The binder covered a surface of the Transposase IS200-like domain-containing protein from Flavobacteriales bacterium where helices present a patch of aromatic side chains, bordered by charged residues and an arginine-rich stretch of loop and helix.

Target sequence: MSVREDHWKEGGVFFCSFTCYKWLPLFERADMYDWIHDWFRRLHAEHNRLIGYVIMPNHLHMLLLVPEGTSVNKLLAEGKRFMAYAIRKRLEAGGHEDLLAVMAEGVRNGDAARGQKYRAFETSSDIKECWSETFLHQKLEYMHANPVSGKWSLAEDPALYPYSSAAFYERNAEPMVPLLHVSEL

Starting minibinder, 68 residues: MEFDSLDELLAYIIAVAAEWSRTGSSELFDEILDLAAQIYQEYGLQSYFDAFRYLEENYGFNDDYDDR

Structure prediction before any mutation:
């Protein structure tokens, strides 16, 4: 894989997606929006830079610049693992026994012996390295449109959805978490 | 359970994790998650991540087979 000689030379930009198990709306039902924003702040504190994001009820997308030498795969695997623990406890506290039962059906027999009772995510995260400005802008537009497109009617305008980077880009709004504008890459 | 400091809470969760590592008890696993939720609530996500990183490194607390 060739690395661009200019803009992307010193690190990597990745488009990352997490999908809740069976596309269940676990982020909504566990009220995970604050936890995920705290995680984004921790990513920034560890020298990563979030370029864009959207948190949907049942999945999320993010564009993340990681420093040279950082494994995006390990970073995201860790975040998903600790996020899954939080989802489980919040669903328990909220009495979401039907969702927990469905999540329990997804646990493989061997992992149950170590105390895992619930599966929060589909088996893989989708991680794609971004090699071009065209791809970056395409992904930003795509993720910002998620809350208002298809079956979703979460907001009348992408910039009105609170759990995304759309207002930062479209209206110069103060972001909820530190963001690196794509023009500064 | 109330603790006077993050250090006290960490010492307690570590003791539970050591026992969990020896026994595989699902009740101890659940207790670790409850204590970690308390760490997040009282001390923030940085302390939550630091605790689990420590437990993974020292006691093998990592059972999410859904990793890629």
């Amino acid at each position: 894989m060739s690395v661009r000689e200019d803009h992307w030379k010193e690190g990597g930009v990745f488009f990352c997606s997490f999908t809740c198990y069976k596309w269940l709306p676990l982020f909504e039902r566990a009220d995970m929006y604050d936890w995920i924003h705290d995680w984004f702040r921790r990513l920034h504190a560890e020298h990563n830079r979030l370029i864009g994001y959207v948190i949907m009820p049942n999945h999320l997308h993010m564009l993340l610049l990681v420093p040279e030498g950082t494994s995006v795969n390990k970073l995201l695997a860790e975040g998903k693992r600790f996020m899954a623990y939080a989802i489980r406890k919040r669903l328990e506290a909220g009495g979401h026994e039907d969702l927990l039962a469905v999540m329990a059906e997804g646990v493989r027999n061997g992992d149950a012996a170590r105390g895992q009772k619930y599966r929060a995510f589909e088996t893989s995260s989708d991680i794609k390295e971004c090699w071009s400005e065209t791809f970056l802008h395409q992904k930003l537009e795509y993720m910002h449109a998620n809350p208002v497109s298809g079956k979703w009617s979460l907001a009348e305008d992408p910039a009105l959805y609170p759990y995304s980077s759309a207002a930062f880009y479209e209206r110069n709004a103060e972001p909820m978490v530190p963001l690196l504008h794509v023009s500064e890459l | 359970m109330e603790f006077d400091s993050l250090d006290e809470l960490l010492a307690y969760i570590i003791a539970v994790a050591a026992e969990w590592s020896r026994t595989g008890s699902s009740e101890l696993f659940d207790e670790i998650l409850d204590l970690a939720a308390q760490i997040y609530q009282e001390y923030g996500l940085q302390s939550y991540f630091d605790a689990f990183r420590y437990l993974e490194e020292n006691y093998g607390f990592n059972d999410d087979y859904d990793d890629r």

The binder's third helix lay across the aromatic patch, its second helix met the basic edge at target R88 and K89, and its acidic tail reached toward target Q116 and R119. All structures and binding effects described here came from computation rather than measurement. Each round introduced mutations into the parent sequence, the best binder design up to that point, and they were carried forward only if the variant surpassed it.

## Round 1: Q46W, N62R, Y65D

Per the model, Q46W, N62R and Y65D together probably impaired recognition of the target severely. W46 rested against target R42 and A45, but R62 brought a positive charge beside target R81, and binder Y40 switched its hydrogen bond from target D38 to R90. Repulsion between the arginines may have contributed, although no mutation was tested alone.

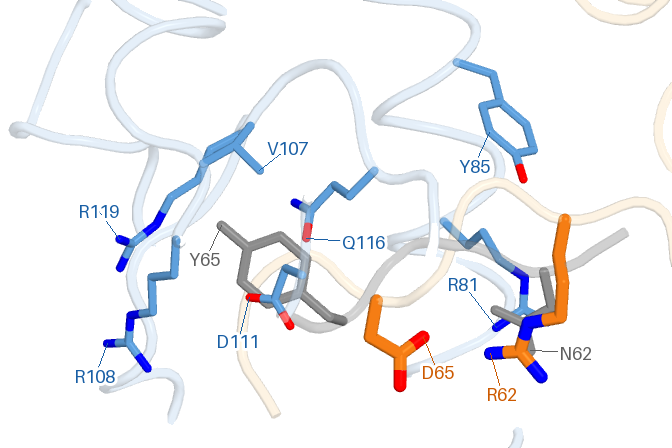
Y65D and N62R, with old side chains in gray, new ones in orange, and target residues including R81, D111 and Q116 in blue. Here and below, any dashes link polar atoms that lie close in one sampled model; some don't hold up in repeat predictions, and the text doesn't count them.

## Round 2: L33E, N62G, D64S

Bearing L33E, N62G and D64S, the binder was predicted to bind far less strongly. It could not be placed reliably on the target. L33 had nestled against target Y85, R88 and K89, so the ring and the hydrocarbon stems of the basic residues may have suited leucine better than a carboxylate. Glycine also removed the side chain that had met target R81.

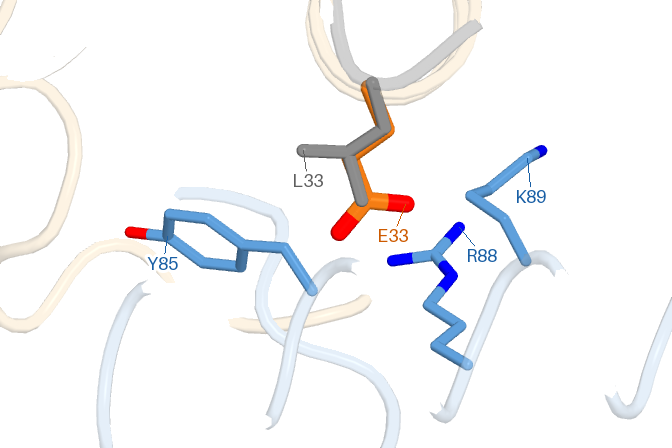
L33E, overlaid on the parent's pose, near target Y85, R88 and K89.

## Round 3: Y40A, L45V, D63A

For the Y40A, L45V and D63A variant, the computed verdict was a greatly impaired binder. A40 lost tyrosine's contacts with target W35 and D38, V45 no longer reached target W39, and A63 gave up a hydrogen bond to the backbone of target Q116. All three side chains had shrunk, and new contacts elsewhere apparently did not compensate.

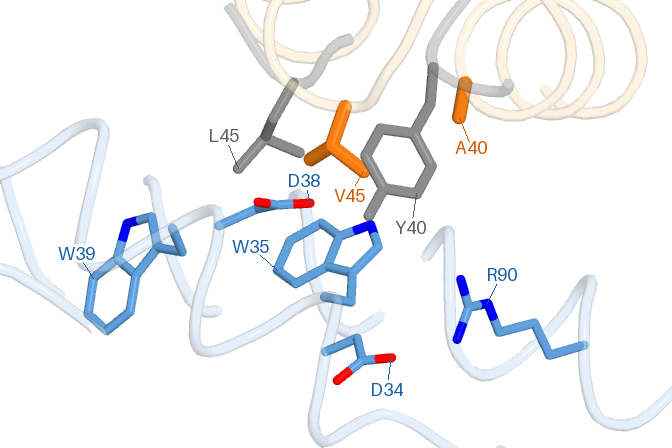
L45V and Y40A beside target W35, D38 and W39.

## Round 4: N62L, Y65Q, D66P

The predicted effect of N62L, Y65Q and D66P on binding, judged against the parent sequence, was a large reduction. No dependable complex emerged. N62 had leaned on target R81 and D66 had paired with target R119. Proline removed that negative charge and may also have restricted the shape of the tail.

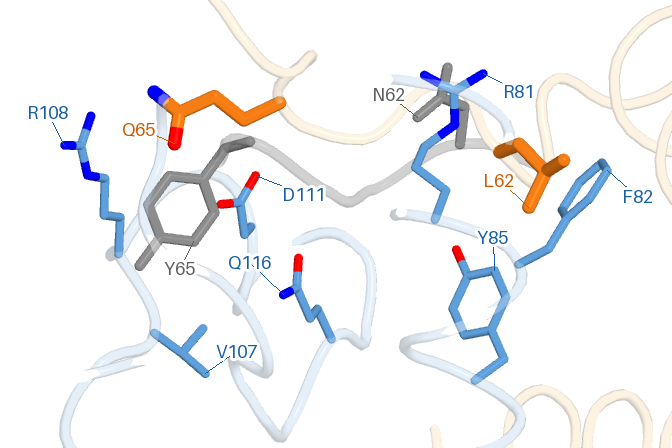
Y65Q and N62L with target R81, R108, D111 and Q116.

## Round 5: D30Q, Y40R, F61A

According to the model, D30Q, Y40R and F61A probably weakened recognition greatly. The binding geometry was unresolved, but all three original residues had held contacts: D30 a salt bridge with target R88, and Y40 and F61 ring packing with target W35 and Y85, respectively. Losing any of these could have mattered.

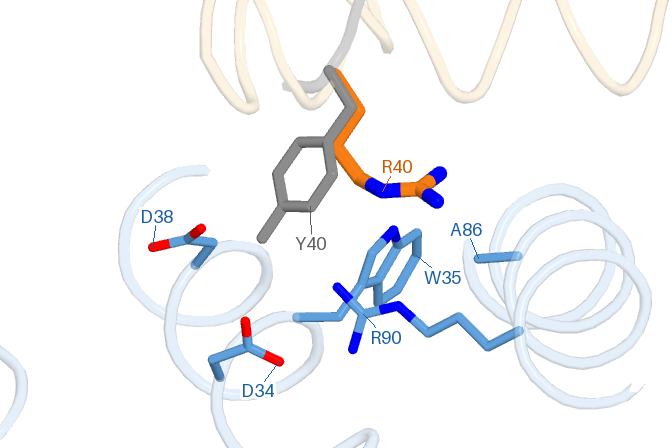
Y40R, superimposed on the parent's pose, near target W35, D38 and R90.

## Round 6: G24L, Y40Q, L45M

With G24L, Y40Q and L45M, the binder was expected to bind less strongly. Q40 formed a hydrogen bond with target W35 in place of tyrosine's packing there and its bond to target D38. M45 kept target W35 and D38 but lost W39, while L24 only grazed target A113. Poorer coverage of the tryptophans was a plausible cause.

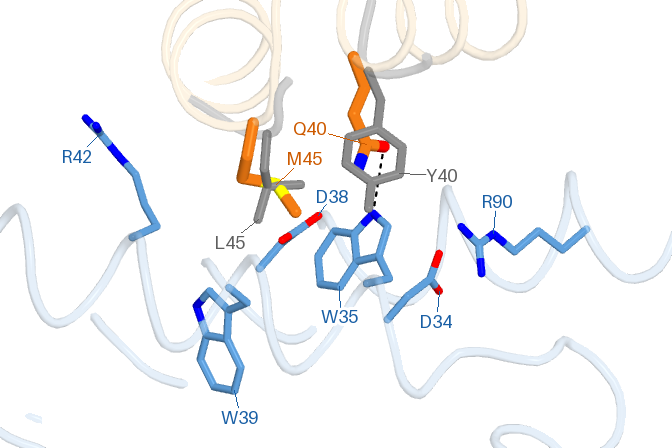
L45M and Y40Q alongside target W35, D38 and W39.

## Round 7: D50N, R53Q, D64E

The model's verdict on D50N, R53Q and D64E was a much poorer binder. Its position on the target remained uncertain. In the parent sequence, D50 had formed a salt bridge with target R42, and R53 with target E46 and E78. Neutral amides cannot reproduce that charge matching, which may explain the decline.

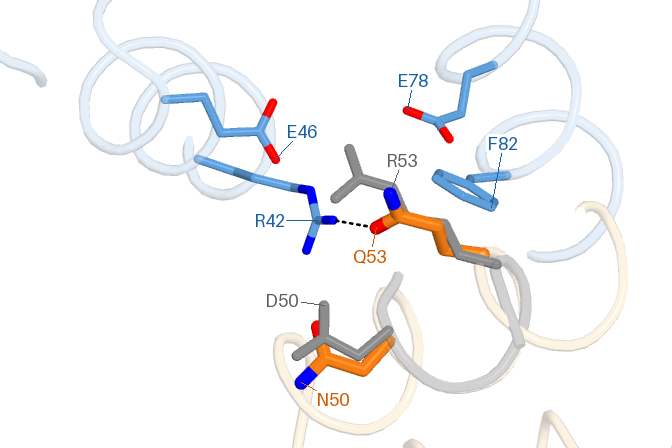
R53Q and D50N with target R42, E46, E78 and F82.

## Round 8: L33D, Y40F, R68N

Relative to the parent sequence, the computed effect of L33D, Y40F and R68N was a steep reduction in binding. The model settled on no clear arrangement. Aspartate was probably a poor substitute for leucine against target Y85, and phenylalanine lacked the hydroxyl that had bonded to target D38. R68 had only brushed target T123 and S124.

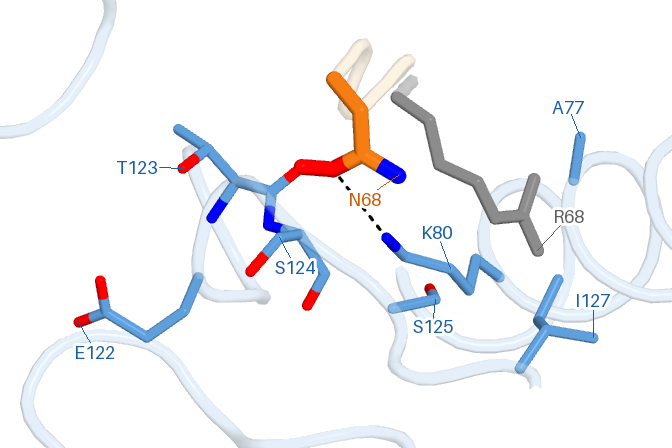
R68N near target K80, T123 and S124.

## Round 9: S26V, Q46M, F52I

Per the model, S26V, Q46M and F52I probably caused a major loss of recognition. The variant lacked a trustworthy placement. S26 and Q46 had been marginal to the interface, whereas F52 had lain against target F82 and Y85. Isoleucine, which branches close to the backbone, may have fitted those rings poorly.

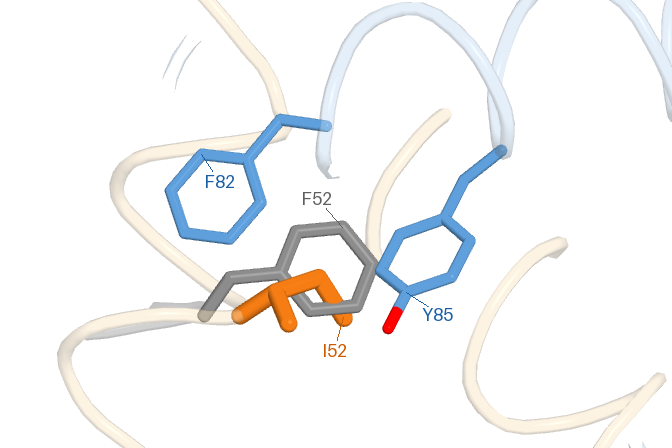
F52I, overlaid on the parent's pose, beside target F82 and Y85.

## Round 10: W20N, G24I, S26L

Carrying W20N, G24I and S26L, the binder was predicted to bind much less strongly. L26 gained contact with target G115, I24 found no lasting partner, and N20 lost tryptophan's faint contact with target R114. Binder F61 also came away from target Y85. These modest changes did not fully explain so large a drop.

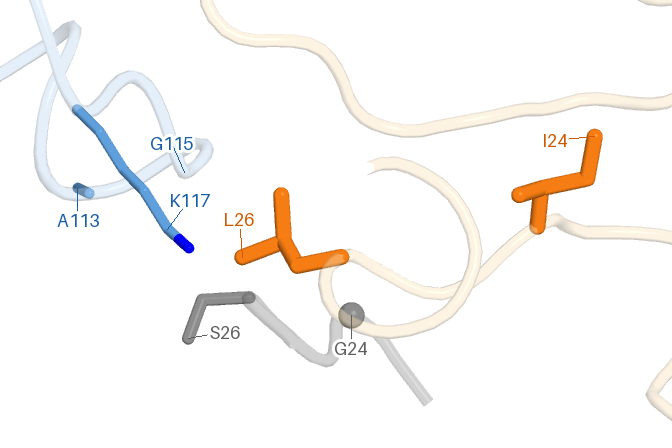
S26L and G24I with target A113, G115 and K117.

## Round 11: L33Y, R53K, D64H

For L33Y, R53K and D64H, the predicted verdict was a severely impaired binder. No bound orientation was well supported. Lysine kept the positive charge but lacked the broad guanidinium group with which R53 had bridged target E46 and E78. Tyrosine may also have been too bulky for leucine's place beside target Y85 and R88.

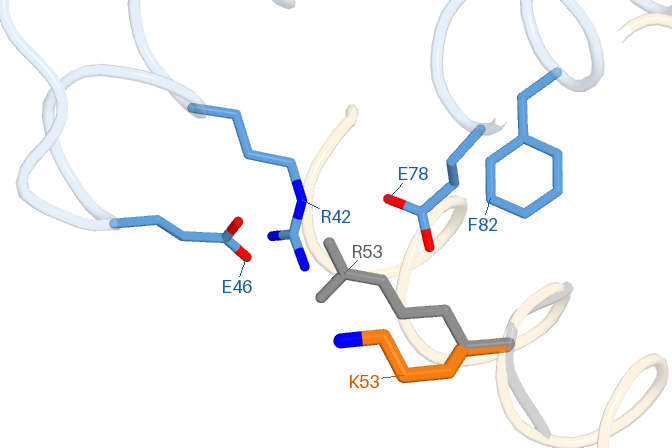
R53K, superimposed on the parent's pose, among target R42, E46, E78 and F82.

## Round 12: L45F, Q46W, R68D

The modelled effect of L45F, Q46W and R68D on binding, judged against the parent sequence, was an improvement. F45 retained leucine's contacts with target W35, D38 and W39 and added R42. Where glutamine had skimmed target R42, W46 lay against R41, R42 and A45 and made a backbone hydrogen bond to R42. D68 had no stable partner, although binder D66 gained a salt bridge with target R108.

The larger rings plausibly covered this target helix more fully, but Q46W had also appeared in the unsuccessful first round, and no single mutation could be credited. All three entered the parent sequence.

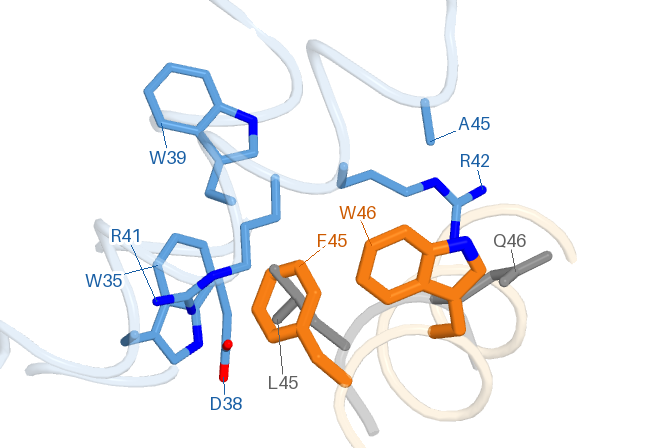
L45F and Q46W with target W35, D38, W39, R41, R42 and A45.

## Round 13: D30F, F45S, D66Y

In the model, D30F, F45S and D66Y probably impaired recognition profoundly. The complex could not be resolved with confidence. The mutations removed the charges that had paired D30 with target R88 and K117 and D66 with target R108, and put a small polar residue where F45 had covered the target's tryptophans.

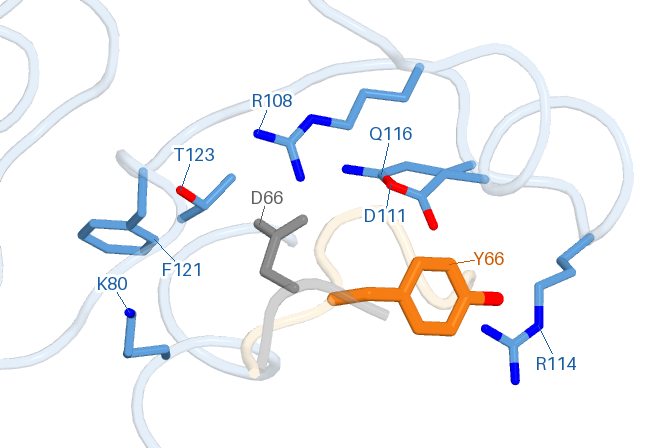
D66Y near target K80, R108, D111 and T123.

## Round 14: F29Y, F52M, Y65D

Bearing F29Y, F52M and Y65D, the binder was predicted to bind more strongly. Residue 29 shifted from target Y85 to G115 and Q116, while M52 preserved phenylalanine's contacts with target F82 and Y85. D65 hydrogen-bonded to target Q116, which tyrosine had hardly reached, despite lying near the like charge of target D111. Binder W20 also engaged target R114.

A closer fit around target residues 114 to 116 may have outweighed hydrogen bonds lost at target W35, D38 and R42. Y65D had been part of the first round too, so its own contribution remained unclear. All three mutations were carried forward.

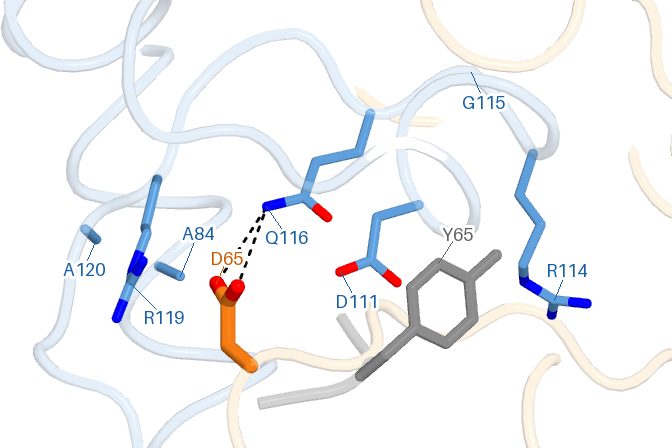
Y65D beside target D111, R114, Q116 and R119.

## Round 15: F49M, D65E, D66F

The computed verdict on the F49M, D65E and D66F variant was an impaired binder. M49 still met target W39, R42 and F82 but lost E78. E65 traded the hydrogen bond to target Q116 for contact with R119, and F66 settled against target T123. Losing the ring at 49 or the bond at 65 could have offset the gains.

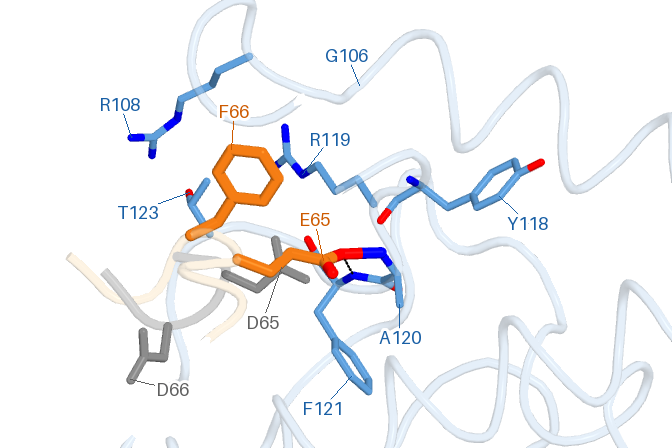
D65E and D66F with target R108, R119 and T123.

## Round 16: G24I, F49V, F61W

Against the parent sequence, the predicted effect of G24I, F49V and F61W was a sharp reduction in binding. The variant had no convincing placement. Valine was probably too short to span target W39, R42, E78 and F82 as F49 had, although the larger W61 might also have fitted poorly against target Y85.

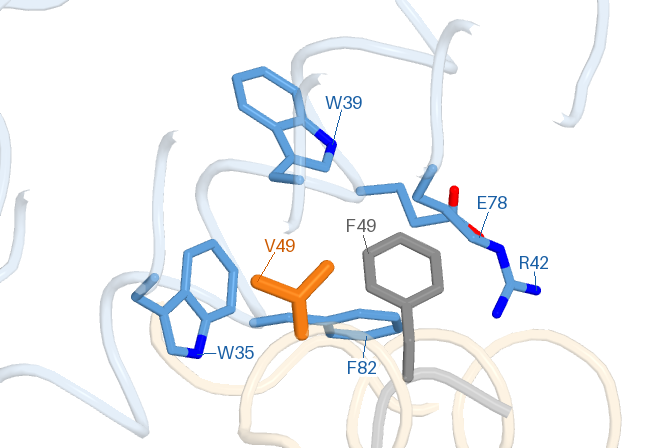
F49V, overlaid on the parent's pose, among target W39, R42, E78 and F82.

## Round 17: D34N, F45T, G60Y

Per the model, D34N, F45T and G60Y probably reduced recognition drastically. How the variant would sit was unclear. D34 had paired with target K89, F45 had covered target W35 and W39, and the backbone of G60 had bonded to target R114. Besides the lost charge and ring, replacing glycine may have disfavored the loop shape behind that bond.

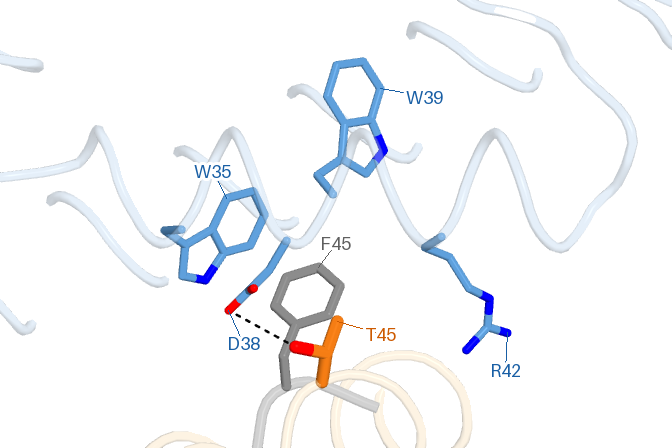
F45T beside target W35, D38, W39 and R42.

## The resulting design

The best design was that of round 14, which combined F29Y, L45F, Q46W, F52M, Y65D and R68D. It was predicted to bind far better than the starting design, and its interface was modelled with confidence.

Final sequence: MEFDSLDELLAYIIAVAAEWSRTGSSELYDEILDLAAQIYQEYGFWSYFDAMRYLEENYGFNDDDDDD

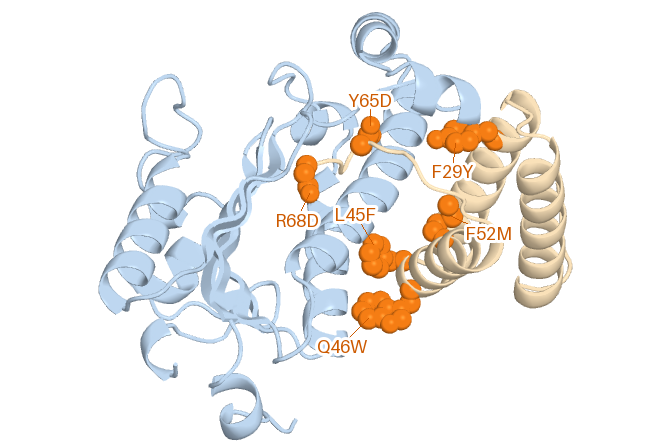
The whole final complex, with the target in pale blue, the binder in pale orange and side chains that differ from the start as orange spheres.

## What the predictions favored

The predictions favored large hydrophobic side chains along the binder's third helix: F45 against target W35 and W39, W46 against target R41 and R42, and F49 against target W39 and F82. Binder Y40 and Y48 added cover on target W35. Around target Y85, the preferred design used leucine at 33, phenylalanine at 61 and a flexible methionine at 52.

At the edges, the predictions favored complementary charge, with acids at binder positions 30, 34, 50, 56 and 67 facing target R88, K89, R42, R81 and R108, respectively, and arginine at 53 facing target E46 and E78. Binder W20, Y29, G60 and a polar tail that included D65 engaged target residues 114 to 116.

Variants fared worse when they carried small or polar residues at 45, acids or tyrosine at 33, replacements for Y40 or F49, neutralized salt bridges, or arginine beside target R81. Because mutations always came in threes, these preferences remained inferences, and a mutation in a rejected combination could still belong in a favored one.